# A minibinder against a polymerase beta nucleotidyltransferase domain

A proline marks this site, lying at the end of a loop just ahead of a helix that presents a leucine and a phenylalanine. It belongs to the target, a polymerase beta nucleotidyltransferase domain-containing protein, which was paired with a 94-residue minibinder. All structures and outcomes here were computed rather than measured, with binding predicted from how a model scored the interface.

Target sequence: MNTTKHSLKLSQKEAVVKKISSYLHGECDEITAAYLFGSFVTEDSFADIDLGIITNVEPESSLNYELNLESKLERVIKYPMDIRIINRAPLSFCQSVIRNGRIVVDRDPNMRADFEGLILKKYFDFAPFHRRYLQEVINAPI

Starting binder: MFEELKQAIEDYAESTGLDLKDLREEGSKVIAIFEDGNIKLTLKYDEKKDKKGPDFEFEASGPIDEDVLDTYAYNAFQKIKFYVKRRRRRRRRQ

The two are predicted to dock like this:
């Protein structure tokens, strides 16, 4: 668990966003879309920077891919990152990222629009039951 | 990765209170089995040599929807990753 909170001015946050976007565009051709989300985007303070990514082919080693990319980006931006591949992530998680996230990579806008459309349609059909049940069954504090 | 992952699986079980029934290595795999009431969870990490398919699988069975089970597995994966990262930060970094 990361209990250290950071607070940045808007201009400082935008500089961090630019560094993330530039790194992803320059070093990560396999990433076709990326969203910043979580408290870094929605709140004044944050413990880490959440990034959801869509890749053109899911990596063979998803755990290692996420950990390695986090390490590389953390060295560039000097804040903790939490990077999650969302190609096949659960519906409720994907909806949260789409609704609250900020796009920082969009190499294939048609693919992204199709992805977002499908997620939103499915989510509104089933969301209240799934979200409540998930929180009751698998919710645990960190 | 094997030792870090096994330790992170134990951290996950401790933090959630899940009943960790089995944690073992089988060749290139780490296998963990949890029980949570009527739900049985089997987690497999496989450092595959041919580099095809996902390295981390979490399967669950129980009297709940598949989407709920998939979310549970995804969250377990992410929490276990968090514990791997936390253990790496606490070792000599720094």
């Amino acid at each position: 668990m990361n209990t250290t909170k950071h607070s940045l001015k808007l201009s400082q946050k935008e500089a961090v966003v630019k560094k993330i976007s530039s790194y992803l565009h320059g070093e990560c051709d396999e990433i076709t879309a990326a969203y910043l989300f979580g408290s870094f985007v929605t709140e004044d303070s944050f413990a880490d920077i959440d990034l959801g990514i869509i890749t053109n082919v899911e990596p063979e080693s998803s755990l290692n891919y996420e950990l390695n990319l986090e390490s590389k980006l953390e060295r560039v931006i000097k804040y903790p990152m939490d990077i999650r591949i969302i190609n096949r992530a659960p519906l409720s998680f994907c909806q949260s990222v789409i609704r609250n996230g900020r796009i920082v990579v969009d190499r294939d806008p048609n693919m992204r629009a199709d992805f977002e459309g499908l997620i939103l349609k499915k989510y509104f059909d089933f969301a209240p039951f799934h979200r409540r049940y998930l929180q009751e069954v698998i919710n645990a504090p960190i | 990765m094997f030792e870090e992952l096994k330790q992170a699986i134990e951290d996950y079980a401790e933090s959630t209170g899940l009943d960790l029934k089995d944690l073992r290595e089988e060749g290139s795999k780490v296998i963990a089995i949890f029980e949570d009431g009527n739900i049985k969870l089997t987690l497999k990490y496989d450092e595959k040599k041919d580099k095809k398919g996902p390295d981390f699988e979490f399967e669950a069975s129980g009297p709940i929807d598949e989407d709920v089970l998939d979310t549970y597995a995804y969250n377990a994966f992410q929490k276990i990753k968090f514990y791997v990262k936390r253990r790496r930060r606490r070792r000599r970094r720094q």

The binder's second helix supplied most of the starting interface. Its Y74 lay against target A89, P90 and F93, while its K81 and K85 rested on target L67 and formed salt bridges with nearby acidic residues. Each variant was made from, and compared with, the best design so far, called the baseline. Swaps always refer to binder residues.

## The helix tail and the third strand

R89->Y, near the end of the second helix, ranked level with the baseline and was not kept. The arginine had only grazed target M1 and N2, and the tyrosine found no steady partner, suggesting that this position contributed little.

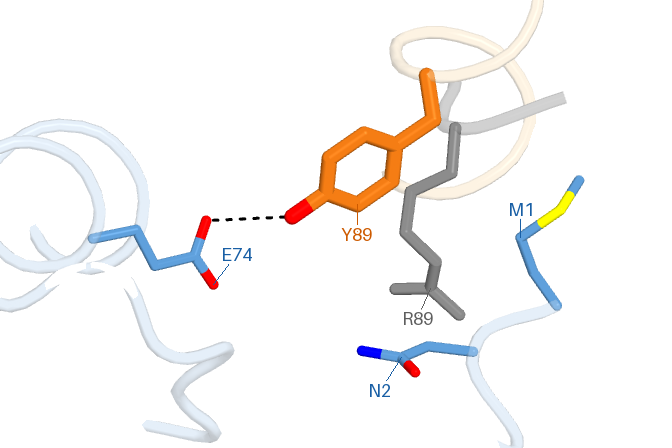
R89->Y is shown with the old side chain in gray, the new one in orange, and target M1, N2 and E74 in blue. Each close-up shows one of several predicted models, with close polar atoms joined by dashes; some don't hold up in repeat predictions, and the text doesn't count them.

Y45->F, in the third strand, scored below the baseline and was dropped. The tyrosine had leaned on target L63 and hydrogen-bonded to target N64, and with phenylalanine the binder could not be placed reliably. The missing hydroxyl may have mattered in this background, though that need not make tyrosine a requirement.

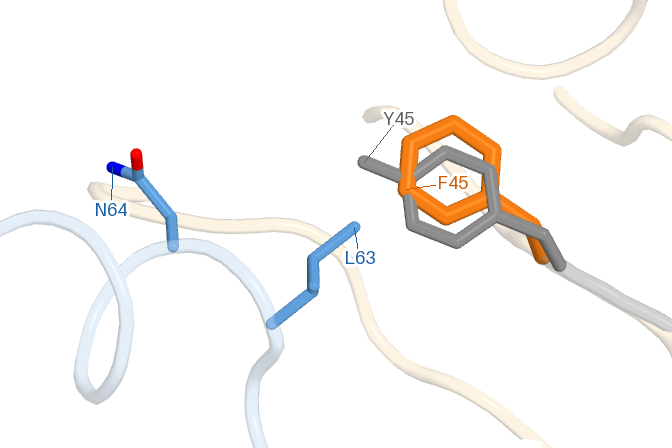
Y45->F is shown beside target L63 and N64.

## Around the target's proline loop

D67->E + Y74->F + R86->E, all in the second helix, ranked higher and became the baseline. Where binder D67 had lacked a steady contact, E67 hydrogen-bonded to the backbone of target L91 and lay against target L91, F126 and L134. Binder F74 kept the tyrosine's partners, and E86 gave up a faint contact with target M1. Glutamate's extra methylene plausibly supplied useful reach, but the swaps were not tested separately.

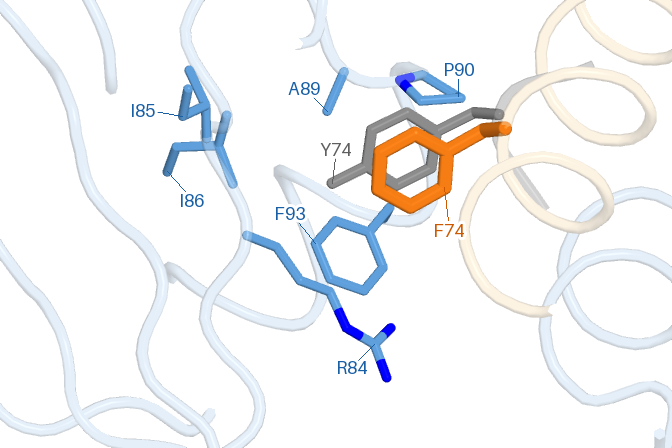
Y74->F is shown among target R84, I85, I86, A89, P90 and F93.

A turn along from binder E67, T71->I left the ranking essentially unchanged, so threonine stayed. Isoleucine retained the contacts with target P90, V137 and I138 and added L134, as suits a greasier side chain. Binder E67 meanwhile lost its hydrogen bond, so gains and losses may have cancelled.

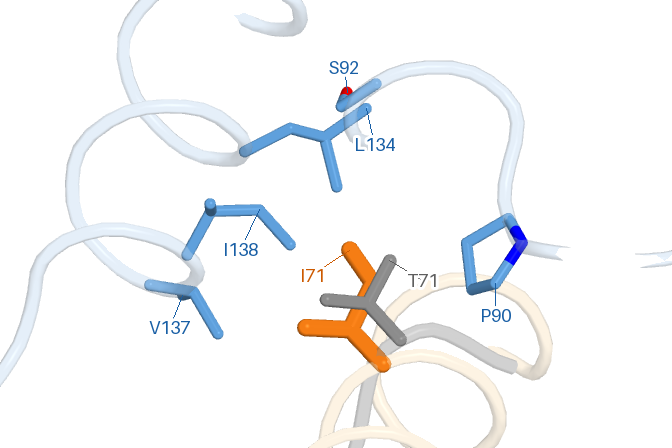
T71->I is shown with target P90, S92, L134, V137 and I138.

K52->R + D70->L + Q78->I was a far poorer predicted binder and was discarded. In the baseline, binder loop residue K52 had no steady partner, while on the helix D70 brushed target P90 and Q78 lay against target R84. The variant gave no trustworthy pose. Replacing polar side chains with hydrocarbon near a target arginine may have been costly, but no single swap can be blamed.

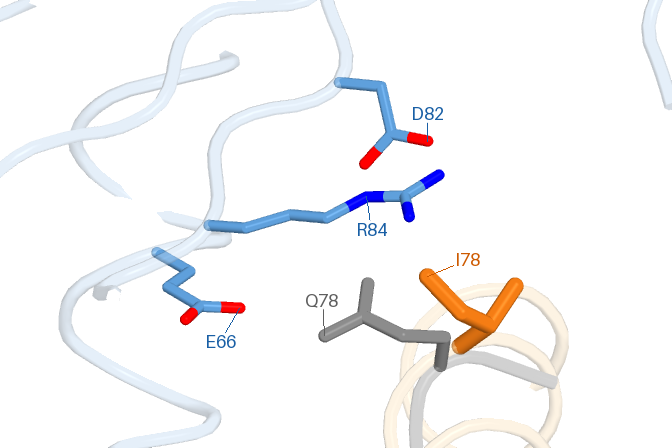
Q78->I is shown near target E66, D82 and R84, with the variant laid onto the earlier design's pose.

I39->T + Y72->R scored above the baseline, and both swaps were carried forward. Binder position 39, in the third strand, made no steady target contact before or after. On the helix, Y72 had skimmed target V137, and R72 skimmed both V137 and I142. Elsewhere, binder V68 settled against target V137, and binder D55 and F77 against target S62, while some other contacts lapsed. These scattered shifts offered no clear explanation.

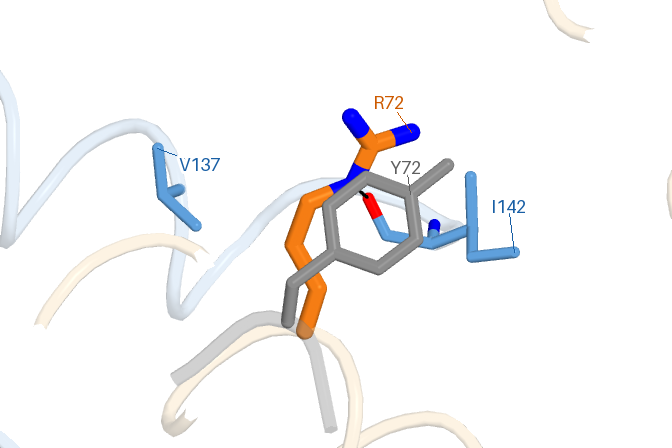
Y72->R is shown beside target V137 and I142.

Y45->L + F58->I + D70->H was superior by the score and became the baseline. Binder H70 hydrogen-bonded to the backbone of target R88 and rested on target A89 and P90, where aspartate had hardly reached. An imidazole can offer both a polar bond and a flat packing face, making it a plausible, though unisolated, source of the gain.

In the binder's strands, position 58 remained without a steady contact, and L45 lost the tyrosine's packing on target L63 and its hydrogen bond, by then made to target S61. The hydroxyl was evidently dispensable in this combination.

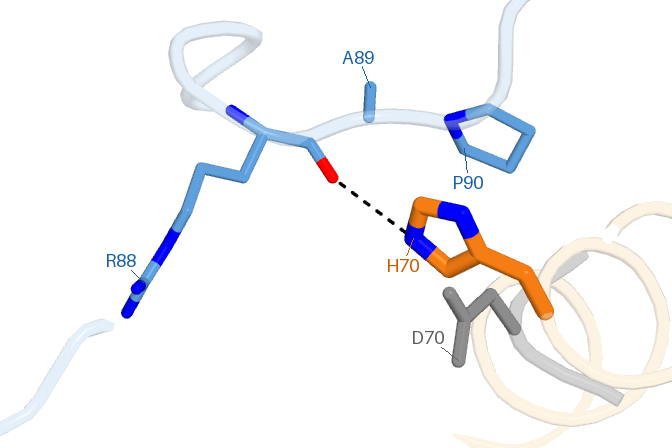
D70->H is shown against target R88, A89 and P90.

With F74->R, in the middle of the second helix, the design ranked far lower, and phenylalanine stayed. Its ring had covered target A89, P90 and F93, whereas the arginine variant could not be docked with confidence. This nonpolar patch probably offered little to compensate for burying a charge and losing the ring.

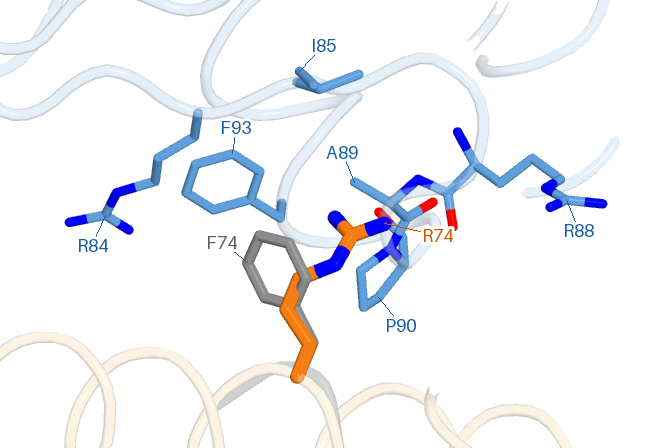
F74->R is shown with target R84, I85, R88, A89, P90 and F93, with the variant laid onto the earlier design's pose.

D65->E + E67->L + Q78->F fell far below the baseline and was rejected. Binder loop residue D65 had grazed target F126, binder E67 had bonded to the backbone of target L91, and binder Q78 had met target R84. No dependable pose emerged afterwards. Leucine cannot make glutamate's hydrogen bond, and Q78 had again been made hydrophobic in a variant that fell steeply, so either swap could have contributed.

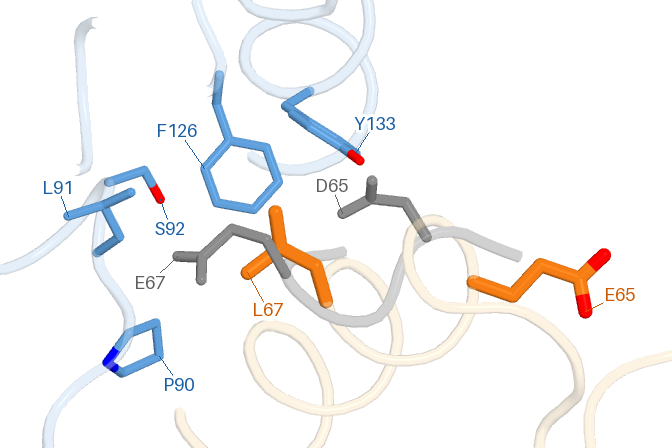
E67->L + D65->E is shown with target P90, L91, S92, F126 and Y133.

## The fourth strand and the helix face

F56->M, in the fourth strand, gave a better predicted binder and was adopted. Both side chains packed against target L63, so the contacts alone did not explain the gain. Flexible methionine may have fitted around the leucine more comfortably than a rigid ring.

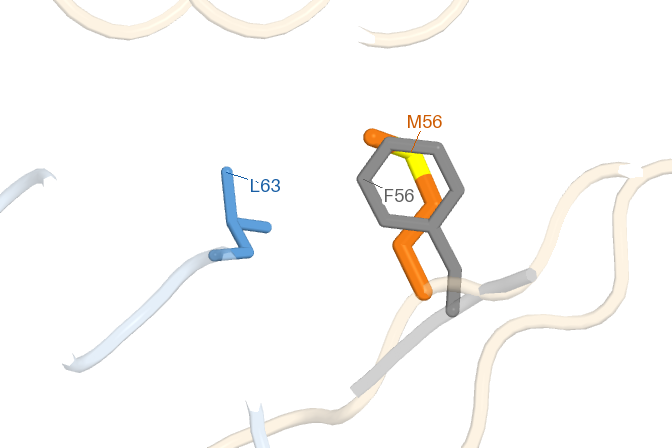
F56->M is shown next to target L63.

Back on the second helix, K79->E ranked lower and was left behind. Neither residue held a steady target contact in this background, but binder L5 lost target L63, and the backbones of binder G53 and P54 lost their hydrogen bonds to target N64. Reversing a charge near an acidic stretch of the target may have been unfavorable even without direct contact.

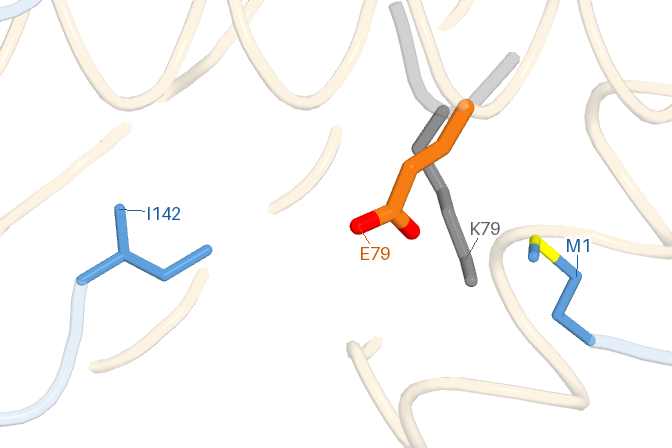
K79->E is shown with target M1 and I142.

H70->W proved inferior by the score, so histidine remained. Tryptophan preserved the hydrogen bond to target R88 and the contact with target P90, but lost target A89. Farther away, binder M56 came off target L63. The larger ring may have nudged the whole binder into a less favorable position.

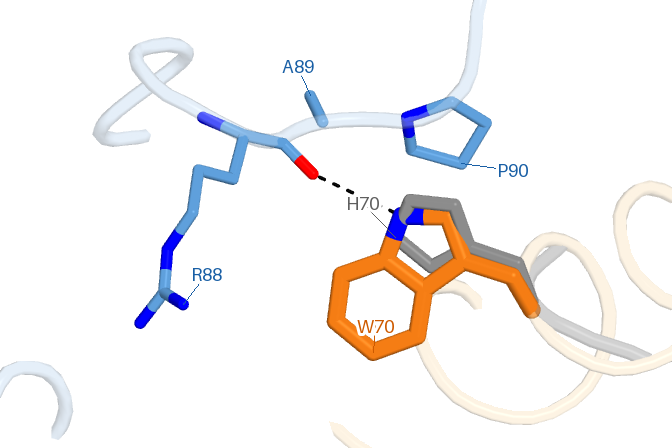
H70->W is shown against target R88, A89 and P90.

P54->S + E67->Q + F82->S also scored below the baseline and was not retained. The backbone of binder loop residue P54 had hydrogen-bonded to target S61 and N64, whereas S54 merely brushed target E60. Binder Q67 kept target F126 but lost L134 and both the bond and the packing with L91. Binder S82 lost a marginal contact with target N2. The loop and the helix both gave up hydrogen bonds, and either loss might account for the drop.

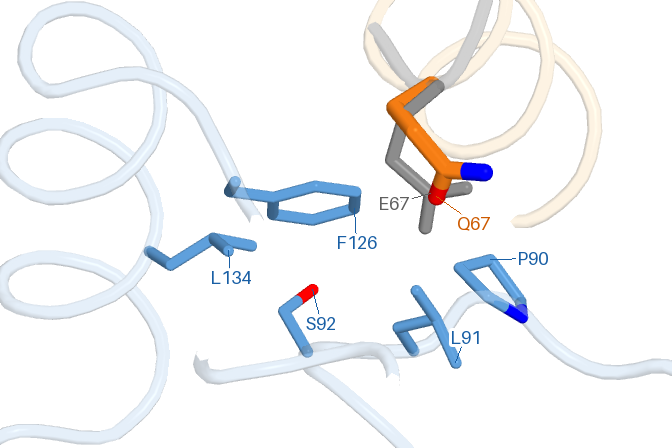
E67->Q is shown with target P90, L91, S92, F126 and L134.

F74->L made a far poorer predicted binder and was set aside. The phenylalanine's contacts with target A89, P90 and F93 gave way to a complex too uncertain to interpret. Since leucine, like arginine, fell steeply, hydrophobicity alone seemed insufficient, and the patch probably favored a broad aromatic face.

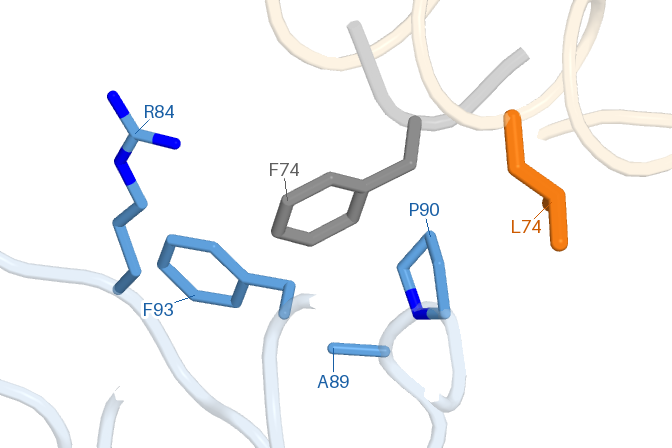
F74->L is shown among target R84, A89, P90 and F93.

## The binder's loops and the interface rim

K51->G, in the loop before the fourth strand, ranked higher and entered the baseline. Neither residue touched the target steadily, and binder G53, P54 and D55 actually lost hydrogen bonds to target N64 or S61. The contacts did not explain the result, although glycine may have eased the turn.

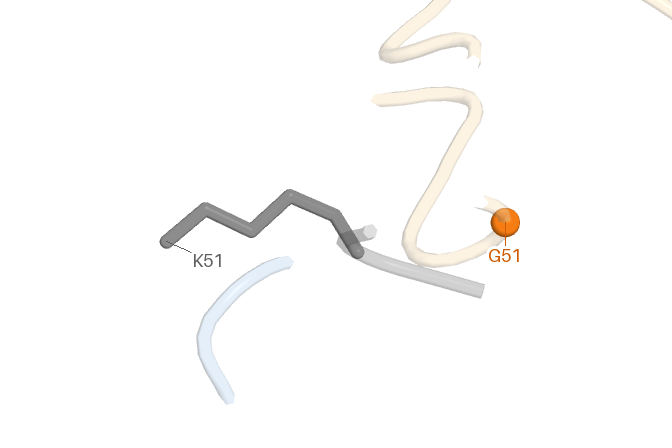
K51->G is shown with the old binder laid onto the new pose and no target residue close enough to draw.

L18->V + K52->M + R89->S was inferior by the score and went no further. Binder L18, in a loop, had spanned target P141 and I142, but the shorter valine reached only I142. Binder positions 52 and 89 lost glancing contacts, the former with target E60, S61 and N64 and the latter with target P80. Thinner packing on the target's tail was one possible cause, inseparable from the others.

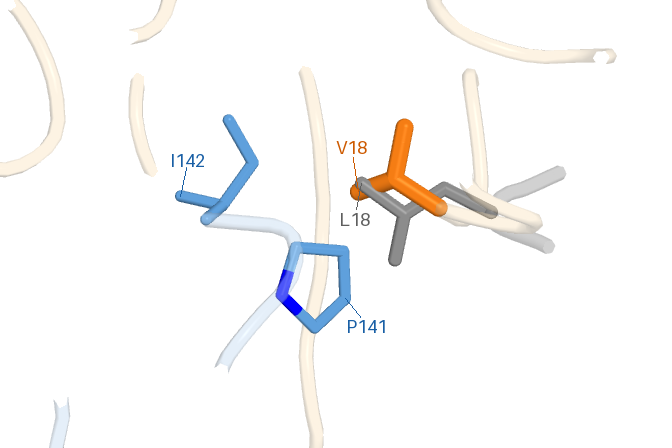
L18->V is shown beside target P141 and I142.

V84->I, late in the second helix, scored about even with the baseline, and valine stayed. A light touch on target L67 was exchanged for packing against target L63, suggesting that this edge accommodated either branched side chain.

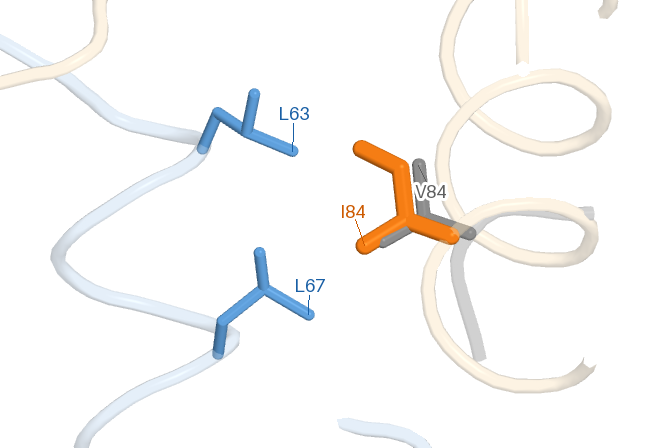
V84->I is shown with target L63 and L67.

In the third strand, L41->A ranked lower and was not taken up. Both residues contacted target I142, but alanine offers much less surface, and binder P54 and D55 lost their hold on target S61. The truncation may have loosened packing against the target's tail or within the binder itself.

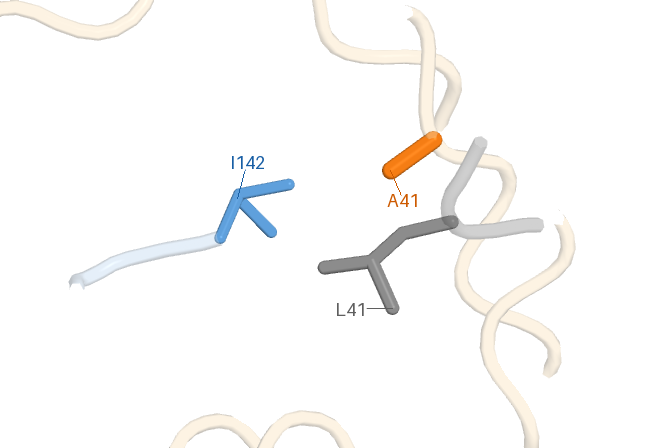
L41->A is shown next to target I142.

## The whole interface

The best design was the baseline established by K51->G. It ranked far higher than the start, had a confidently predicted interface, and carried I39->T + Y45->L + K51->G + F56->M + F58->I + D67->E + D70->H + Y72->R + Y74->F + R86->E.

Final binder: MFEELKQAIEDYAESTGLDLKDLREEGSKVIAIFEDGNTKLTLKLDEKKDGKGPDMEIEASGPIDEEVLHTRAFNAFQKIKFYVKERRRRRRRQ

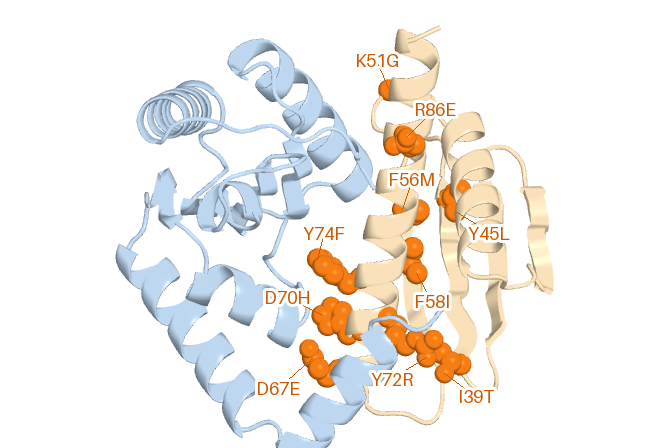
The final complex is shown with the target in pale blue, the binder in pale orange, and side chains that differ from the start as orange spheres.

The predictions favored a helix laid across the target's proline loop, with an aromatic ring at binder position 74 covering target A89, P90 and F93. Beside it they favored side chains able both to pack and to bond to the target's backbone: glutamate at 67 for target L91 and histidine at 70 for target R88, though each arrived with other swaps. Binder Q78 stayed against target R84. Binder K81 paired with target E66, E70 and D82, and binder K85 with target E70, but neither lysine was ever varied.

Around that helix, the predictions preferred methionine at binder position 56 against target L63, leucines at 18 and 41 against the target's tail, and glycine at 51. They disfavored arginine or leucine at binder position 74, tryptophan at 70, glutamate at 79, alanine at 41 and, in the starting background, phenylalanine at 45. On the weaker evidence of combined swaps, they also argued against giving up the binder's glutamate at 67 or making its position 78 hydrophobic.